The target is a dual specificity protein phosphatase from the archaeon Caldivirga, and the sequence used here may be only one domain of it. The binding site is formed by helices and adjoining loops, which present aromatic and aliphatic side chains, charged groups and a stretch of accessible backbone. The binder is an 81-residue minibinder.

Target sequence: MNCPYWVIKGKLAGSCAPRGVKDIEAWGRMGIKAVVSLIEEFEFNEIGFPFNNYVDALRRFNIRLLYSPTKDGESPPLDEFMAILRWIDERIHENEPVLVHCNAGVGRSPTVIIGYLMYKGYSLKEAYRFVSNVNDKVSLSFTQALALEELEKLISRRSLVL

Starting binder sequence: KKKRRKFLTKEQRKKYRRFRRLFLRFLKKFKKKGKSKNHPIYQLLLQILKEFDNDPGEDEFEKLKKGAKGFNANFLFEDLN

Here is the predicted structure of the unmutated complex.
Amino acid sequence: MNCPYWVIKGKLAGSCAPRGVKDIEAWGRMGIKAVVSLIEEFEFNEIGFPFNNYVDALRRFNIRLLYSPTKDGESPPLDEFMAILRWIDERIHENEPVLVHCNAGVGRSPTVIIGYLMYKGYSLKEAYRFVSNVNDKVSLSFTQALALEELEKLISRRSLVL
Amino acid sequence: KKKRRKFLTKEQRKKYRRFRRLFLRFLKKFKKKGKSKNHPIYQLLLQILKEFDNDPGEDEFEKLKKGAKGFNANFLFEDLN
């Protein structure tokens, strides 16, 4: 897959980790206004783009940040996962396109993006298929799969209440 | 093992049962794709499931979670032939 890539053109993108300020500048040029980052701080150090420099670059290009560091092969806890999805939805409704990235762009970021599509009404299988069609490197762990099933149940319950 | 076992909490048992269901679905899909029961991955998963069925303690549950990390789960959401 190419990084970044559109999931919903002009609204929602996925990506691997940025390698420097030029990648953040490129995100700005494609219209990204908000970013969810899922990598841990040590991963920023490993790729040579320290977290403080990453944050400064986002500010320079007027890109909002939701930082949700998540262990590789895992997903955000369910309550945090829902908060991320609400944040993404709010940004998109305010006409601020959102990019969701992790490190390789194959596990943590696709997990959250599949979760968002479910939040918008897709079944888990439909959401998985949608993301897999635009990202041929998706590679979910069992832990991530379990989180998505738990999320699907939670979204179904909230629909009944709301 | 001769050491005293720590038993799973109620919340850990809920996660264990959900994890067990995922493994069972994976095994069903693995079998449908015509993979041999002698395949090392199939045998490893059977061993993991036997530990689940023996009402594992915290140590065993952590070992099962570690063993499960090595498997790509895309399979669970794909259509099978």

Every structure and every effect on binding described here comes from computational prediction, and none is measured.

In the starting design, the binder's first helix lies across a helix of the target. Binder residues F19, L22, F23 and F26 gather around target F142, with L22 also reaching L146, while binder R18 and R25 form salt bridges with target E150 and E149. The rest of the interface comes from a loop near the binder's C-terminus, spanning N72 to D79, which meets the target's V138 to L140 segment and the helix bearing Y128 and R129. Edits are always numbered on the binder. Each variant is built on and compared with the parent, meaning the best design up to that point.

F77Q is predicted to weaken the interface greatly. In the parent, the F77 ring sits among target L124, Y128, L140 and A145, a largely nonpolar pocket. Glutamine offers less hydrophobic surface and brings an amide that is costly to bury without hydrogen-bonding partners. The variant cannot be placed on the target with confidence, so its contacts are unknown, but the loss suggests that this pocket needs a nonpolar occupant.

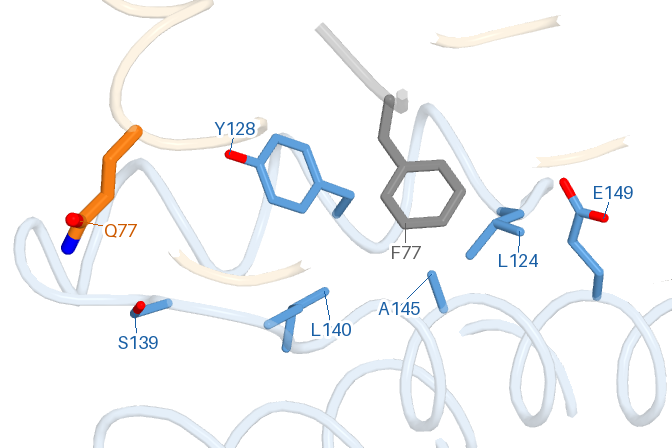
F77Q laid onto the parent's pose beside target L124, Y128, L140 and A145, with the old side chain in gray, the new one in orange and target residues in blue. The close-ups each come from a single predicted structure, whose polar contacts are dashed; only those that persist from model to model count as bonds in the text.

If F23L+R25K+L76K is made, the binder is expected to bind much worse. In the parent, F23 rests against target F142, R25 pairs with target E149, and L76 only grazes target F142 and A145. The edits remove an aromatic ring, exchange a guanidinium for an amine with fewer hydrogen-bonding options, and put a charge beside a hydrophobic patch. No reliable pose emerges, and any or all of these changes could be responsible.

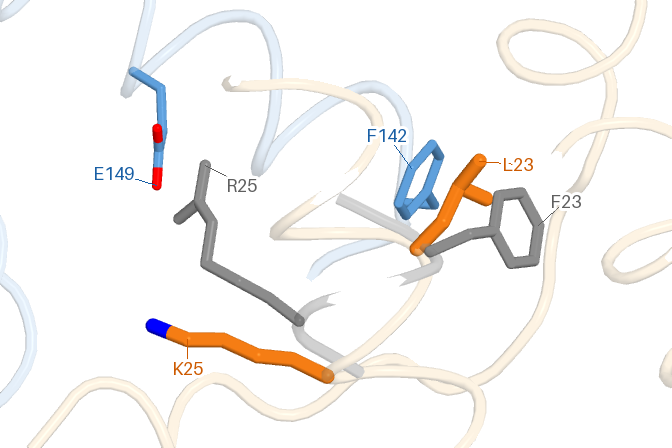
The F23L and R25K edits, shown with target F142 and E149.

R18Q+F77W+D79L is a predicted regression from the parent. It removes the charges that pair binder R18 with target E150 and binder D79 with target R129, and it puts a larger ring system at the position that fills the pocket beside target Y128. Tryptophan may fit poorly there, or the lost charge pairs may matter more. With the edits made together and the pose uncertain, these explanations cannot be separated.

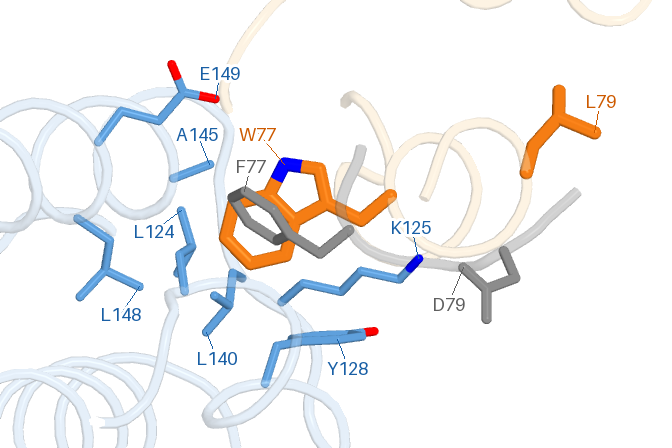
The F77W and D79L edits, with target residues including L124, K125, Y128 and L140.

With N72T+N74W included, the binder is predicted to fall far short of the parent. N72 simply leans on target S139, but N74 lies against target Y128 and hydrogen-bonds both to that residue and to the backbone of target V138 and L140. A compact amide can donate and accept hydrogen bonds in a tight space, and a bulky indole is unlikely to reproduce that arrangement. N74W is therefore the likelier cause, although it is not tested alone and the variant yields no dependable pose.

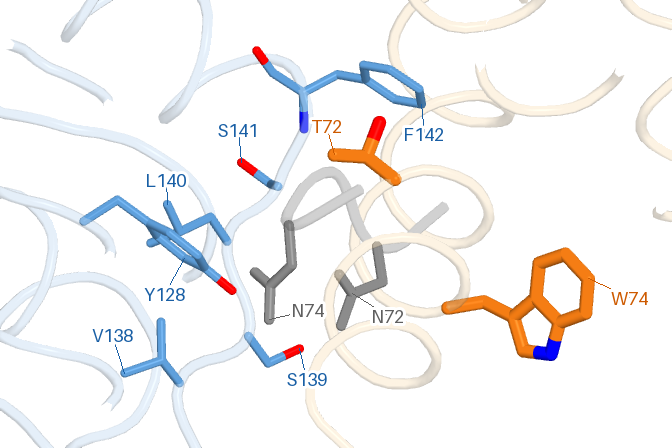
N72T+N74W laid onto the parent's pose, near target Y128 and V138 to F142.

For this binder, I48L+K69S helps predicted binding by a wide margin. Position 48 lies in the second helix and position 69 in the third, and neither touches the target consistently before or after the change. The new contact appears elsewhere, between binder F19 and target T143. The edits may let the helices settle more favorably, but the contacts do not establish this, and neither edit can be credited alone. Both are carried forward in the new parent.

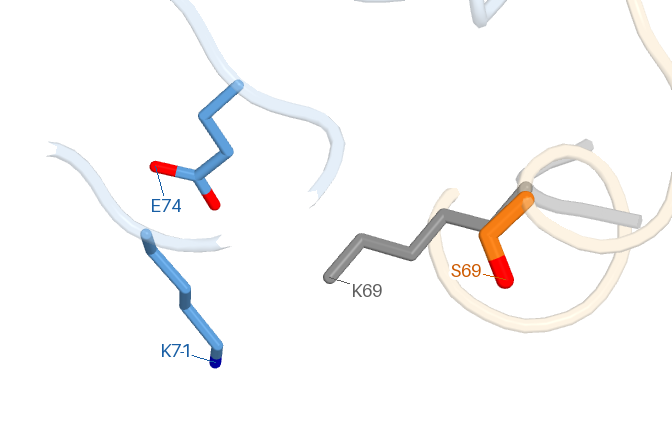
The K69S edit, with target K71 and E74.

The model indicates that A73L severely weakens the interface. A73 makes a backbone-to-backbone hydrogen bond with target L140 while nestling against target F142. Such a bond requires the chains to approach closely, which probably leaves little room for a side chain. The leucine variant has no trustworthy pose, so crowding is an inference, but added hydrophobic bulk is evidently not favored here.

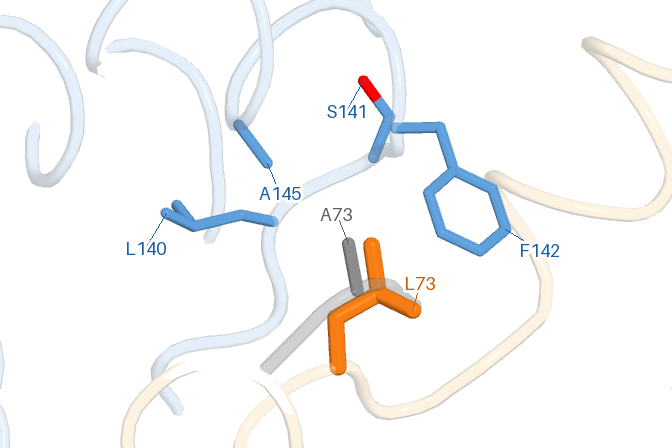
A73L beside target L140, S141, F142 and A145.

If L22M is made, the binder is predicted to bind better. Leucine at this position in the first helix touches target F142 and L146. Methionine keeps both and extends to target A145 and E149, plausibly because its longer, unbranched side chain can follow the surface of the target helix. Hydrogen bonds involving the backbone also appear, between binder S69 and target T143 and between the main chains of binder F71 and target F142. L22M joins the parent.

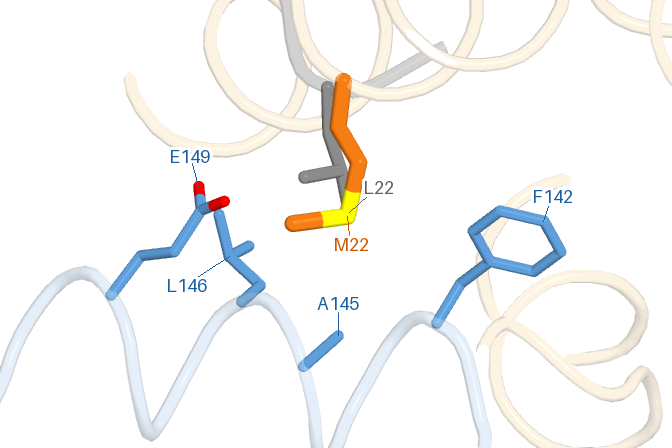
L22M with target F142, A145, L146 and E149.

F71T is computed to be a large step back from the parent. Threonine at this loop position retains both the backbone hydrogen bond and the contact with target F142. The differences lie elsewhere: binder F26 leaves F142, binder F75 moves against it, and binder K15 loses touch with target L146. Removing the ring may rearrange the cluster around F142 in this particular sequence, since the contacts of position 71 itself do not explain the drop.

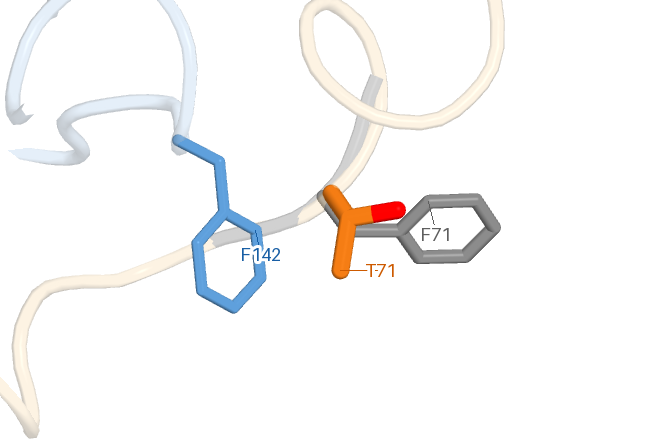
F71T next to target F142.

With R18Q, the binder is expected to track the parent closely. Arginine lies against target L146 and E150 and forms a salt bridge with the latter. Glutamine still touches L146 and reaches E150 through a hydrogen bond. A neutral donor thus seems to serve about as well as a positive charge here. With no gain, the parent is unchanged.

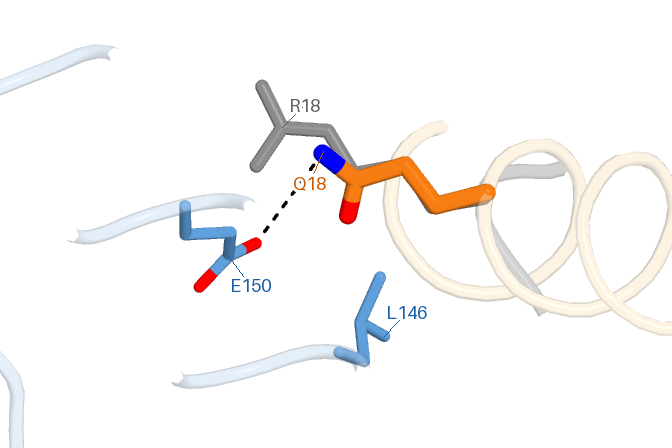
R18Q with target L146 and E150.

R18Q+R21A is likewise neutral for predicted binding. Q18 behaves as before, and position 21, also in the first helix, has no lasting contact with the target as either arginine or alanine. Binder K15 slips away from target L146 without evident cost. The R21 side chain appears dispensable, but the edits are not retained.

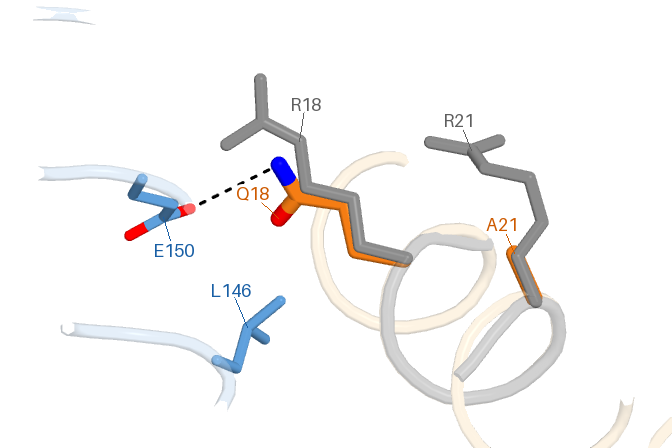
R18Q+R21A, shown with target L146 and E150.

According to the model, R18Q+K65F weakens the interface substantially. Q18 still hydrogen-bonds to target E150. In the third helix, K65 only brushes target T143, whereas F65 settles against it. Binder F19 shifts from T143 to target F142, which also gains binder A68 and F75 but loses M22 and F26. Since R18Q alone is neutral, suspicion falls on K65F, whose ring may make its own contact at the expense of the first helix's fit.

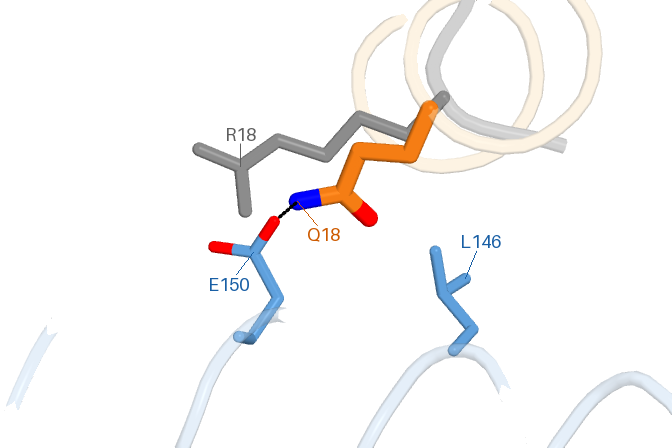
The R18Q edit of R18Q+K65F, with target L146 and E150.

If K1Y is made, predicted binding becomes much worse. Neither residue at the binder's N-terminus holds a contact with the target, yet the interface shifts. Binder F19 moves from target T143 to F142, binder L45 leaves F142, and binder K15 leaves target L146. Meanwhile, binder K65 gains a salt bridge with target E74, and binder N72 meets target S139. No direct interaction accounts for this result, which may reflect the sensitivity of the prediction more than any local chemistry.

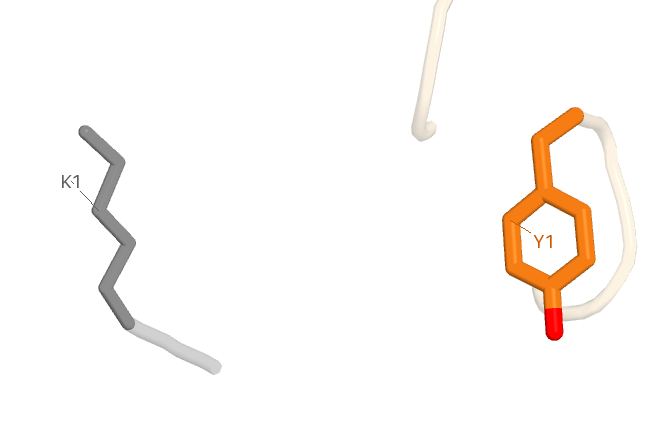
K1Y, with the parent laid onto the variant's pose and no target residue close enough to be drawn.

R18Q+K66R+F71T is a predicted improvement on the parent. Q18 again trades the salt bridge with target E150 for a hydrogen bond, T71 keeps the backbone bond and contact with target F142, and position 66 in the third helix stays clear of the target. The result is not the sum of its known parts, since R18Q alone is neutral and F71T alone is strongly unfavorable. This time F26 is not lost from F142, so the other edits may help the binder accommodate threonine. K66R is never tested alone, however, and cannot be given the credit. All three edits pass into the new parent.

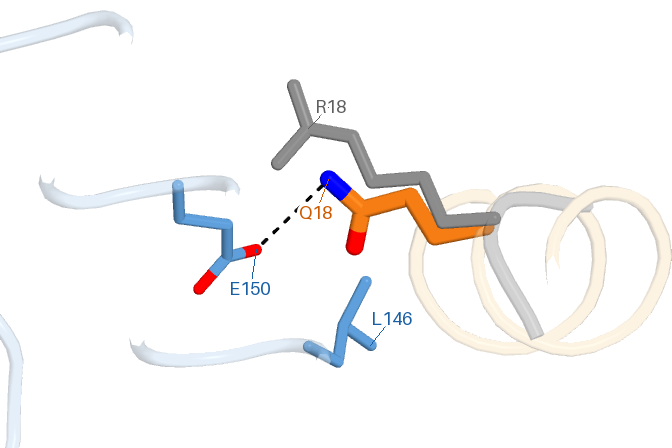
The R18Q edit of R18Q+K66R+F71T, with target L146 and E150.

With E11R, the binder is expected to underperform the parent badly. Position 11, in the first helix, makes no persistent contact with the target in either form, so the contacts offer no explanation. One possibility is that reversing this charge adds repulsion within a helix already rich in lysine and arginine.

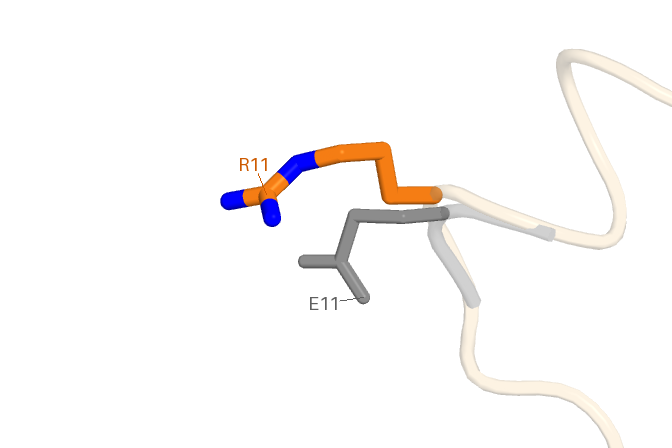
E11R, with no target residue near enough to be drawn.

E78D makes little difference to predicted binding. Glutamate in the binder's loop rests against target Y128, and aspartate, shorter by a methylene group, no longer reaches it consistently. This contact therefore appears to contribute little, and the parent stays as it is.

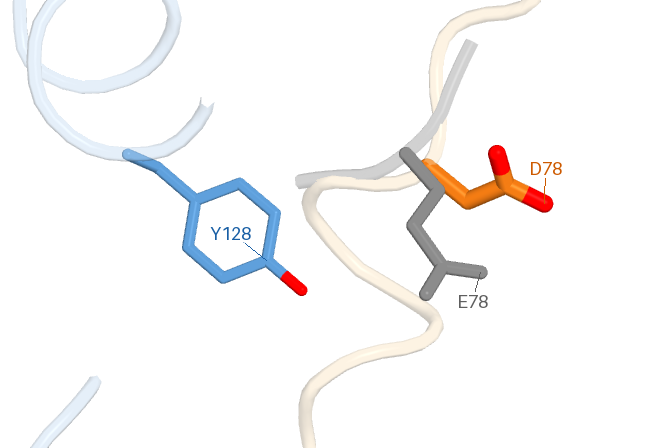
E78D beside target Y128.

The model finds that K65F+E78D weakens the interface. D78 only skims target Y128, while F65 presses against target E74 and T143, the latter of which lysine hardly reaches. Binder F19 and L44 gain contact with target F142, and Q18 with E150, but M22 loses target A145 and F26 again loses F142. Because E78D alone is neutral, K65F is the probable cause, and it now accompanies a loss in two different backgrounds.

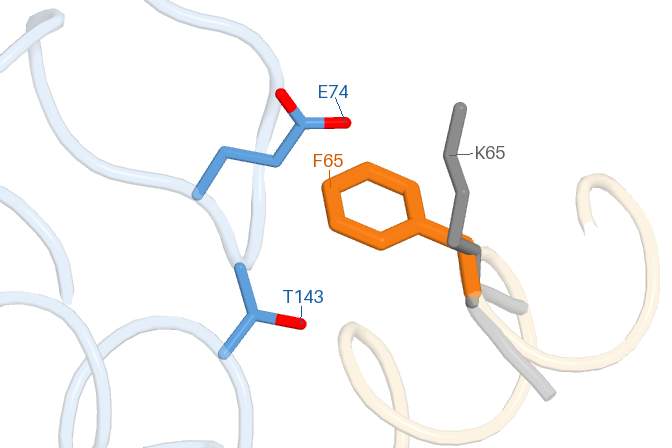
The K65F edit of K65F+E78D, with target E74 and T143.

The best design overall is thus the parent carrying R18Q+L22M+I48L+K66R+K69S+F71T. It is predicted to bind far better than the starting design, and its interface is modelled with confidence.

Final binder sequence: KKKRRKFLTKEQRKKYRQFRRMFLRFLKKFKKKGKSKNHPIYQLLLQLLKEFDNDPGEDEFEKLKRGASGTNANFLFEDLN

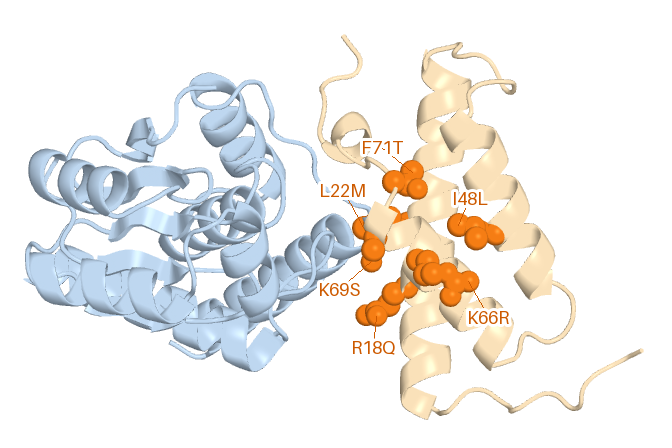
The final complex, with the target in pale blue, the binder in pale orange and the side chains that differ from the start as orange spheres.

Taken together, the predictions favor a binder that surrounds target F142 with nonpolar side chains, here M22, F23, F26, L45 and L76, while F19 covers target T143 and L146. At position 22, flexible methionine is preferred to leucine. The third helix and the following loop add hydrogen bonds, from binder A68, S69 and T71 to target F142 and T143, and from binder A73 to target L140. Position 73 favors a small side chain, position 74 probably a compact amide that can reach target Y128 and the nearby backbone, and position 77 a phenylalanine for the pocket of target L124, Y128, L140 and A145.

Around this core, the favored design pairs binder K15, R25 and D79 with target E150, E149 and R129, though none of these salt bridges is tested alone. Position 18 accepts arginine or glutamine, and positions 21 and 78 tolerate the shorter side chains tried. The predictions disfavor glutamine in the F77 pocket, bulk at position 73 and probably 74, and phenylalanine at position 65, where extra contact comes with F26 leaving target F142. They also disfavor K1Y and E11R, despite the absence of steady target contacts there, and support threonine at position 71 only in the company of R18Q+K66R.